Scientist: The target is a putative nucleic acid-binding Zn ribbon protein from Desulfobacterales.

Target sequence: MSRPRYRNEQFSHISDVLSALVGQLRRESHSDLSRIQQIWQSILDPVLAENSRPAALKNDVLLVHVASSTVTQQMRFLTPGVIEQINRVMGEGRIRRIHYKIGTVSSSADS

Starting antibody Fv, numbered sequentially along each chain: VH: EVQLQQSGTVLARPGASVKMSCEASGYTSTEYYSHWLKKRPGQGLEWIGTIFLADGTASYNQRFKGKAKLTAVTSTSTAYMELSSLTNEDSAVYYCTRSPAVQTPDDRTVYWGQGTTLTVSS VL: DIQMTQTTSSLSASLGDRVTISCRASQDIDNLLTWYQQKPDGTVKLLIYYASTLKSGVPSRFSGSGSGTDYSLTISNLEQEDVANYFCQQQFKLPLTFGGGTKLEIK

In silico complex, binder last:
């Protein structure tokens, strides 16, 4: 997590301050999702990893796309372990729940 | 500690089928994927497919679809592979492996069976 | 399919040497590379995963490096017990594919 760099610039009024804060919060959420996506293949068996993909993160809820209802059932069974491994990297309590939805998994590196 | 015991050496004729087994002992509560690999002399290992032991769902390398069939019996923690329509190209050592479905930095053990030798000759 | 190539099929070295074994992938595999050791008795152990992370219990004289398509396993202070076949595996994309292996012998 990085802080905004301060280069002797001054915010001119309250709207500039609010815009900067919102932008930083959005960047931190995108960064966390990207980090989870980067470790995804390292914390799951390759077959499971290729059939699933972290797609969004809102607060402490991770949305994971899965290729089929069979994969949904497997992932739901494994959810406590998956959360534990994500939180070892992201910090205790970062993810509390995972929601699964059949959707695009595009598991190749070009996605 | 999980240990994998594979079934013994098989001698078969062309056109036959063979079913080999891979039994785990030393159970844990961890869910495993069971992978099957083929090793021919002078070649690297080839991945045949994988079965999730808890639900029996199998995935195959396209090159082995129709050749190999994977099944599992959860109560005995045993995975099976059946090879059909055998040819000389099927002569190889076949390994089973097991890895945790969720892998941890401290527990990334991949267990290997000792291998099953299949010889197909006329 | 992603082809994994270990151009050196056998390597001979002396006790105490530092040796490096190479593995090349036909495309970027995002460090999803595993190194295995197969001892002469046939037992196989995972040494390194995610290109450079040492598995718990593996001696620190083993190390992994590389990124993209080019990866290496380095063994420092070579010992008699390191006589083995070393092979790489990619886990980036199905089908899983393996290098042909490098047999290490002690002079």

Colleague: All structures and binding outcomes here are predictions, with no measurements behind them.

Scientist: What happens with light-chain Lys93 to Asp and Leu94 to Arg, in CDR-L3?

Colleague: The pair is expected to reduce affinity greatly. Arg94 forms a salt bridge with target Glu50 but gives up leucine's contact with target Val47, while Asp93 brings a negative charge beside that same glutamate. Repulsion and lost hydrophobic contact probably outweigh the bridge. The starting design remains the reference.

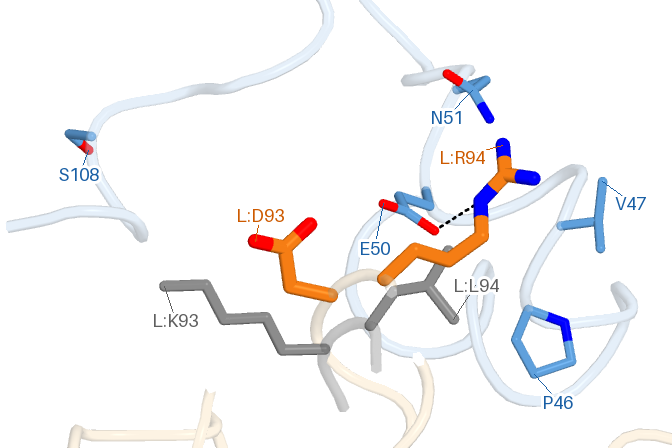
Light-chain Lys93 to Asp and Leu94 to Arg near target Val47 and Glu50, with old side chains gray, new ones orange and target residues blue. These views use one predicted model apiece and draw its polar contacts as dashes; some don't hold up in repeat predictions, and the text doesn't count them.

Scientist: And heavy-chain Tyr33 to Lys in CDR-H1, with Phe52 to Thr and Thr57 to Val in CDR-H2?

Colleague: These are expected to reduce affinity sharply. In the reference, Tyr33 lies against target Asp45, Val47 and Leu48 and hydrogen-bonds to target Gln74. Heavy-chain Phe52 also meets that glutamine, and Thr57 touches target Thr70. The variant has no reliable modelled placement, so the cost of removing two aromatic rings is only an inference.

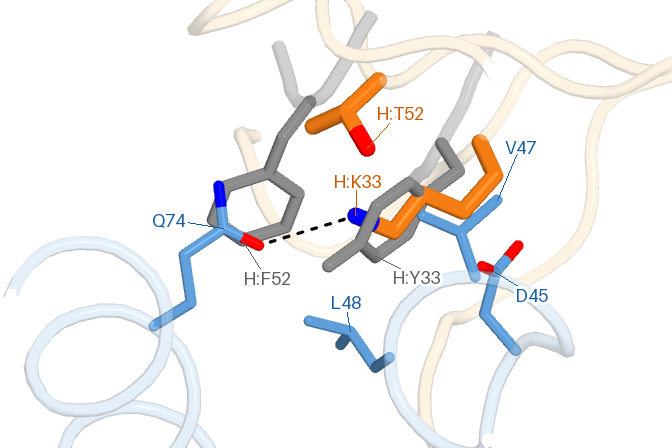
Heavy-chain Tyr33 to Lys and Phe52 to Thr, with target Asp45, Val47, Leu48 and Gln74.

Scientist: What about heavy-chain Glu31 to Leu in CDR-H1 and Ser99 to Arg in CDR-H3?

Colleague: Together they are expected to enhance affinity. Leu31 keeps the contact with target Leu78 and adds target Phe77, a nonpolar pair that plausibly suits leucine better than glutamate. Arg99 replaces a hydrogen bond to target Asp45 with a salt bridge. Either edit could be responsible, and both enter the reference.

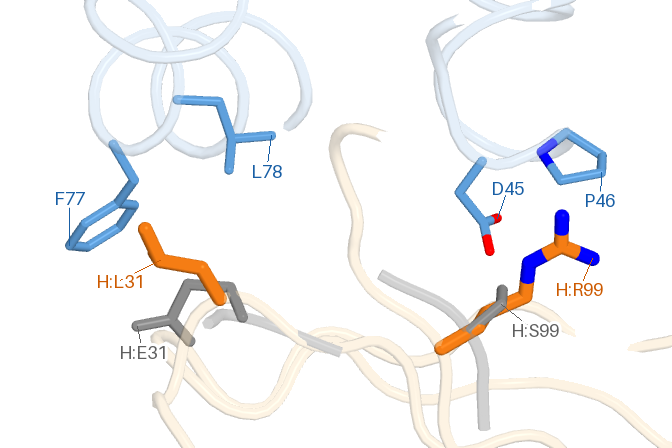
Heavy-chain Glu31 to Leu and Ser99 to Arg, with target Asp45, Phe77 and Leu78.

Scientist: What follows from heavy-chain Thr50 to Lys in CDR-H2, plus Ala101 to Tyr and Thr104 to Tyr in CDR-H3?

Colleague: This design is expected to reduce affinity substantially. In the reference, Thr50 touches target Val47 and Thr104 touches target Gln85, while Ala101 sits against target Leu78 and pairs its backbone with target Asp45. Larger side chains may crowd these sites, but the new arrangement is too uncertain to tell.

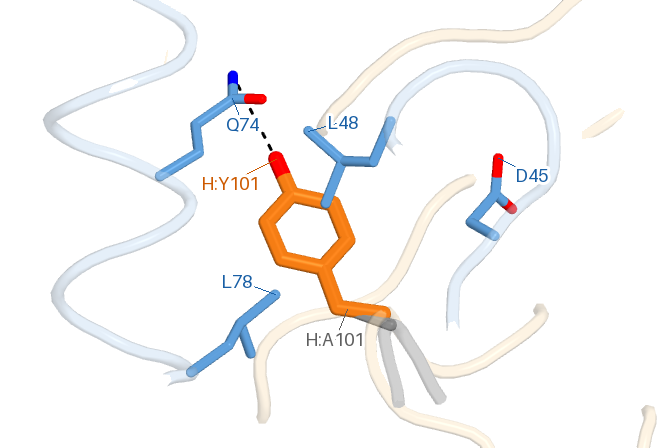
Heavy-chain Ala101 to Tyr, with target Asp45, Leu48, Gln74 and Leu78.

Scientist: How does light-chain Phe92 to Ser, in CDR-L3, fare?

Colleague: Predicted affinity is about the same. Both residues hydrogen-bond to target Gln41 through their backbone, which may explain why the ring is dispensable. The reference keeps phenylalanine.

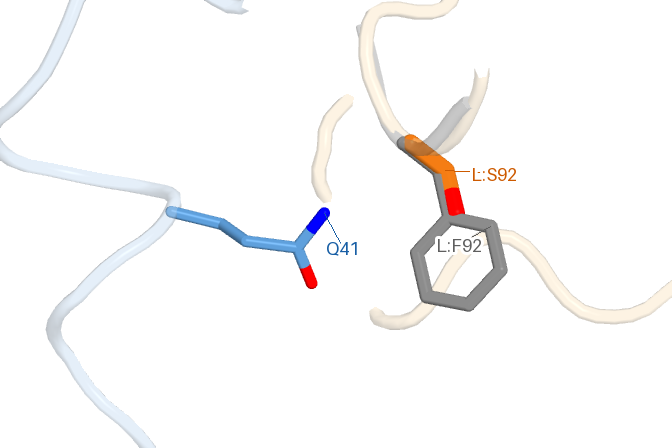
Light-chain Phe92 to Ser beside target Gln41, with the old binder laid onto the new pose.

Scientist: And heavy-chain Phe52 to Leu alone?

Colleague: That is expected to reduce affinity greatly. In the current reference, the ring spans target Gln74, Phe77 and Leu78, whereas leucine reaches only the glutamine. Being hydrophobic seems insufficient here, since covering this stretch of helix probably takes a broad, flat side chain.

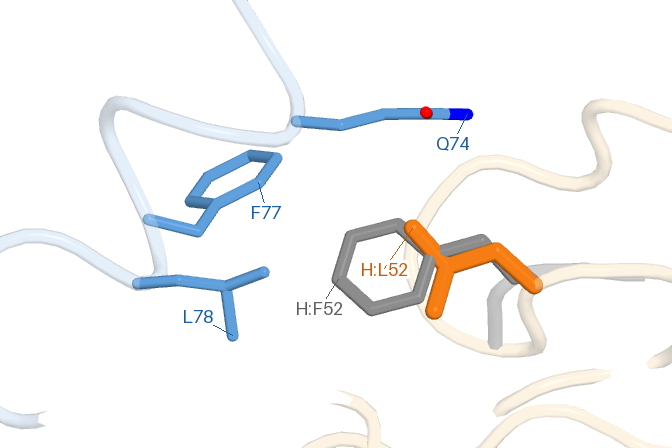
Heavy-chain Phe52 to Leu, with target Gln74, Phe77 and Leu78.

Scientist: What about heavy-chain Tyr33 to Phe, Thr50 to Asp and Pro105 to Gly, one in each CDR?

Colleague: The combination is expected to reduce affinity sharply. Phe33 still meets target Asp45 and Leu48, but loses target Val47 and has no hydroxyl to bond to target Gln74. Asp50 puts a like charge near target Asp45, and Gly105 gives up proline's contact with target Arg88. The antibody also shifts on the target, and any of these edits could contribute.

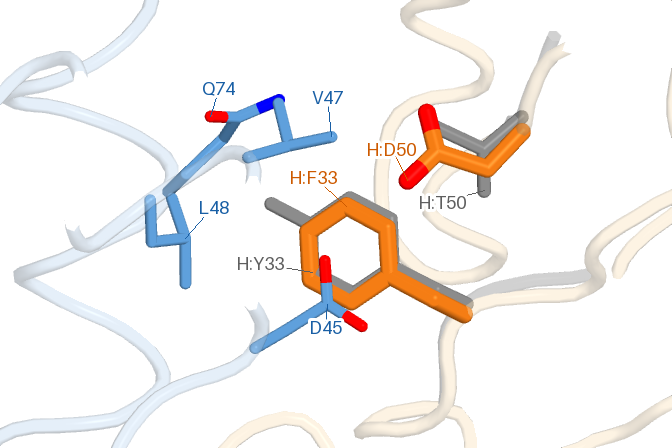
Heavy-chain Tyr33 to Phe and Thr50 to Asp, with target Asp45, Val47, Leu48 and Gln74.

Scientist: Suppose heavy-chain Phe52 to Tyr and Ala101 to Thr come with light-chain Phe92 to Tyr?

Colleague: A large reduction in affinity is expected. Heavy-chain Thr101 and light-chain Tyr92 preserve the old contacts, but heavy-chain Tyr52 loses target Phe77 and Leu78. Heavy-chain Leu31 loses both as well, and heavy-chain Ala54 leaves that phenylalanine. The added hydroxyl or the branched threonine may unsettle the fit around this nonpolar patch.

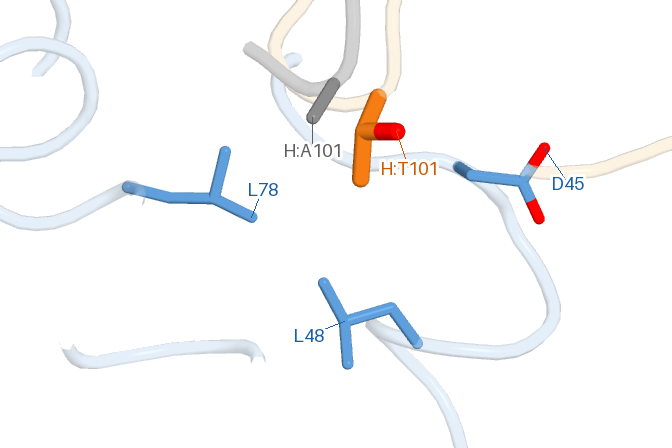
Heavy-chain Ala101 to Thr, with target Asp45, Leu48 and Leu78.

Scientist: How about light-chain Leu32 to Met in CDR-L1, with Leu94 to Phe?

Colleague: Those are expected to reduce affinity. Met32 touches target Gln41 as leucine does, and Phe94 keeps target Val47 and Glu50 while adding target Pro46. However, light-chain Phe92 loses its backbone hydrogen bond to target Gln41, which may cost more than the added contact brings.

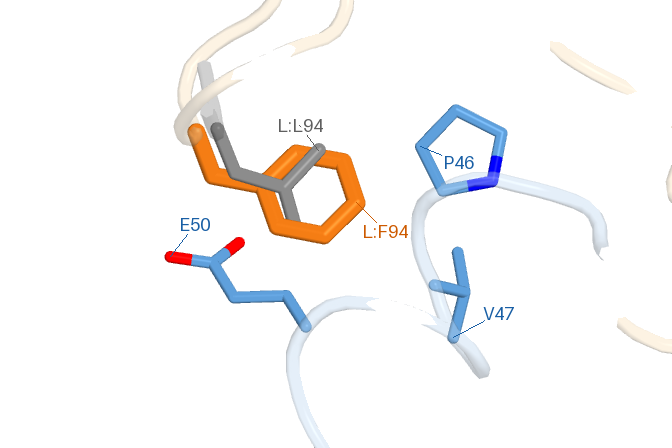
Light-chain Leu94 to Phe, with target Pro46, Val47 and Glu50.

Scientist: And light-chain Leu94 to Ile by itself?

Colleague: It is expected to leave affinity essentially unchanged. Isoleucine rests against target Val47 and Glu50 and retains the backbone hydrogen bond to the glutamate. An aliphatic side chain of this size seems to serve with either branching. Leucine stays in the reference.

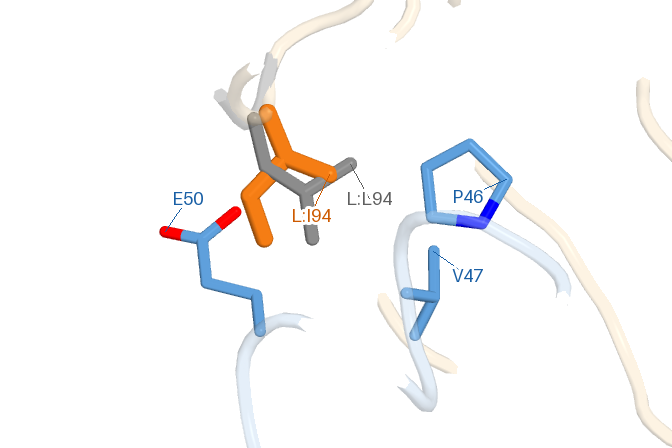
Light-chain Leu94 to Ile, with target Pro46, Val47 and Glu50.

Scientist: What does heavy-chain Pro105 to Leu do in CDR-H3?

Colleague: This edit is expected to enhance affinity. Where proline touches target Arg88, leucine reaches target Leu21 and Ile43, and its backbone hydrogen-bonds to target Gln85. Burying more nonpolar surface probably helps, and the freer backbone may too. Leu105 joins the reference.

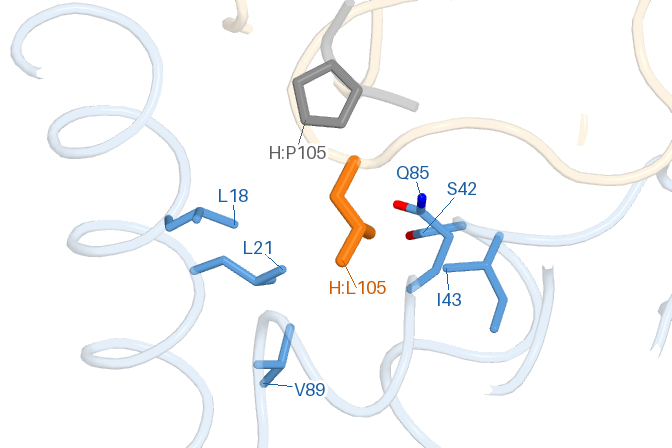
Heavy-chain Pro105 to Leu near target Leu21, Ile43 and Gln85, with the old binder laid onto the new pose.

Scientist: What about heavy-chain Tyr32 to Asp in CDR-H1, with Thr57 to Ser and Thr104 to Pro?

Colleague: As a group they are expected to enhance affinity. Ser57 trades contact with target Thr70 for a hydrogen bond to target Gln74, Pro104 stays against target Gln85, and neither residue at 32 steadily touches the target. Heavy-chain Phe52, Asp55 and Val102 gain contacts with target Leu78, Phe77 and Gln85 respectively, though heavy-chain Asp55 and Leu105 lose hydrogen bonds. Proline may stiffen the loop helpfully, but the effects cannot be separated. All three pass into the reference.

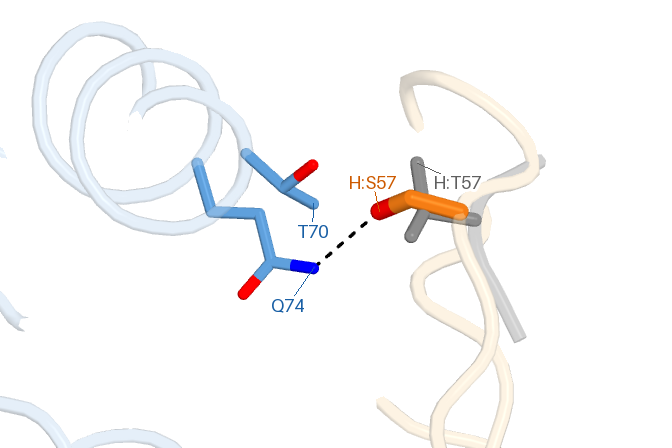
Heavy-chain Thr57 to Ser, with target Thr70 and Gln74.

Scientist: And heavy-chain Val102 to Phe in CDR-H3, with light-chain Gln91 to Tyr in CDR-L3?

Colleague: They are expected to reduce affinity greatly. Phe102 keeps valine's contacts with target Leu78, Val82 and Gln85 and adds target Ile43, Leu44 and Gly81. Yet heavy-chain Phe52, Asp55 and Pro104 each lose contact with part of the target, and light-chain Tyr91 only grazes target Pro46, where glutamine rests. The extra bulk may push neighbouring residues out of place.

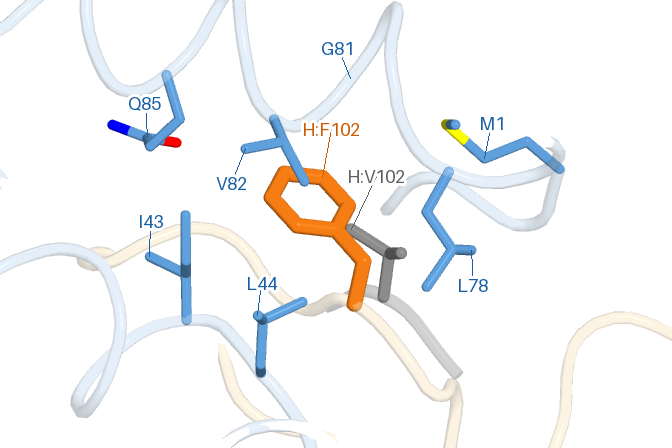
Heavy-chain Val102 to Phe, with target Ile43, Leu44, Leu78, Val82 and Gln85.

Scientist: How do heavy-chain Val102 to Asp and Leu105 to Arg fare?

Colleague: A steep reduction in affinity is expected. Asp102 holds no stable contact, and Arg105 merely brushes target Arg88, whereas the reference's leucine now lies on target Ile39, Ser42 and Ile43. The antibody shifts, and heavy-chain Arg99 loses its salt bridge to target Asp45. Charged groups are costly to strip of water, so they probably suit this largely nonpolar surface poorly.

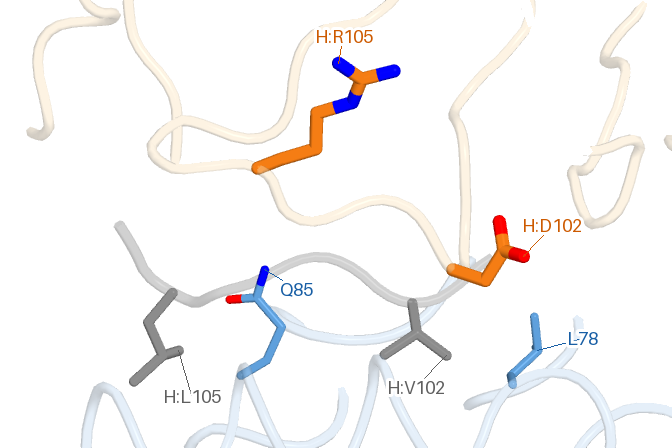
Heavy-chain Val102 to Asp and Leu105 to Arg, with target Leu78 and Gln85 and the old binder laid onto the new pose.

Scientist: What of heavy-chain Ala54 to Leu and Asp55 to Thr in CDR-H2, with Asp106 to Glu in CDR-H3?

Colleague: Affinity is expected to hold about level. Glu106 keeps the salt bridge to target Arg88 and reaches target His13 and Ile14. Leu54 and Thr55 still touch target Phe77, but aspartate's hydrogen bond to target Gln73 disappears, and heavy-chain Leu31 and Phe52 come off that phenylalanine. Gains and losses may cancel, and the reference stands.

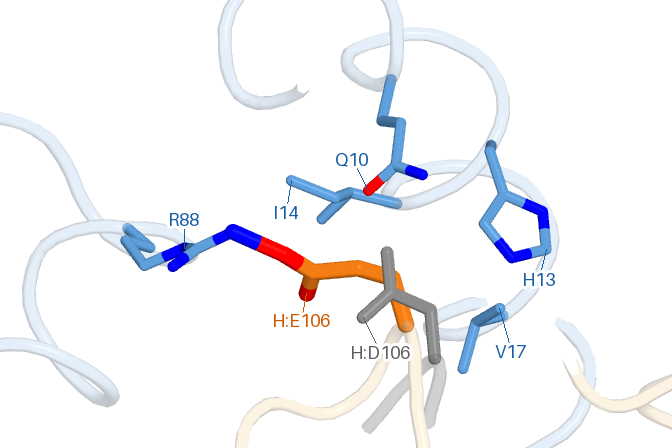
Heavy-chain Asp106 to Glu, with target His13, Ile14 and Arg88.

Scientist: And heavy-chain Leu31 to Val, Tyr33 to Asp and Ala101 to Ile?

Colleague: This set is expected to reduce affinity sharply. No dependable complex emerges, so any explanation rests on the old contacts. Valine may fall short of target Phe77 and Leu78, aspartate would replace a ring with a like charge beside target Asp45, and isoleucine could crowd the backbone pairing with that same residue.

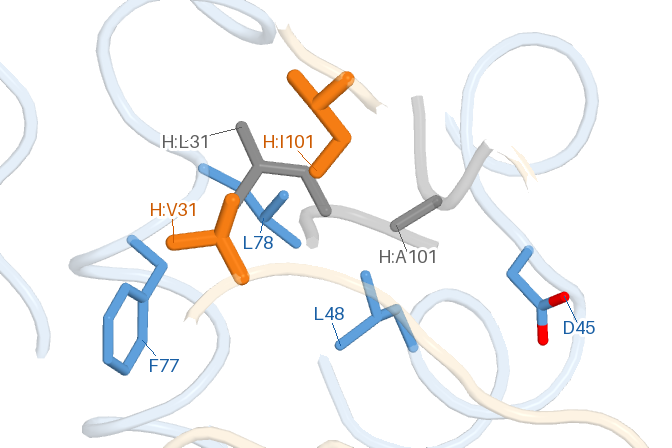
Heavy-chain Ala101 to Ile and Leu31 to Val near target Asp45, Leu48, Phe77 and Leu78, with the variant laid onto the reference's pose.

Scientist: Which design comes out best overall?

Colleague: The one carrying heavy-chain Glu31 to Leu, Tyr32 to Asp, Thr57 to Ser, Ser99 to Arg, Thr104 to Pro and Pro105 to Leu, with the light chain unchanged. These edits are expected to enhance affinity greatly over the start, and the interface is modelled with confidence.

Its sequence: VH: EVQLQQSGTVLARPGASVKMSCEASGYTSTLDYSHWLKKRPGQGLEWIGTIFLADGSASYNQRFKGKAKLTAVTSTSTAYMELSSLTNEDSAVYYCTRRPAVQPLDDRTVYWGQGTTLTVSS VL: DIQMTQTTSSLSASLGDRVTISCRASQDIDNLLTWYQQKPDGTVKLLIYYASTLKSGVPSRFSGSGSGTDYSLTISNLEQEDVANYFCQQQFKLPLTFGGGTKLEIK

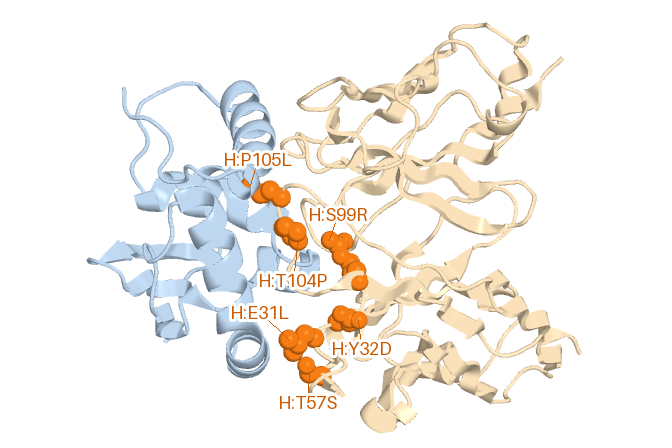
The whole final complex, with the target pale blue, the binder pale orange and side chains that differ from the start as orange spheres.

Scientist: So what does this target want from a binder?

Colleague: The predictions favor polar partners around target Asp45: heavy-chain Arg99 for a salt bridge, His35 for a hydrogen bond and a small Ala101 for backbone pairing. Heavy-chain Tyr33 lies alongside and hydrogen-bonds to target Gln74, as does heavy-chain Ser57.

They also favor closely fitted nonpolar side chains: heavy-chain Leu31 and Phe52 on target Phe77 and Leu78, heavy-chain Val102 on target Leu78 and Val82, and heavy-chain Leu105 on target Ile43. Light-chain position 94 takes leucine or isoleucine against target Val47, while light-chain position 92 appears to work through its backbone.

Avoid replacing heavy-chain Phe52. The other warnings come from combined edits and are less certain: avoid acids beside target Asp45 or Glu50, charges at heavy-chain 102 and 105, loss of heavy-chain Tyr33, and extra bulk at heavy-chain 101 or 102. A side chain that adds contacts seems to do little for predicted affinity when its neighbours lose theirs.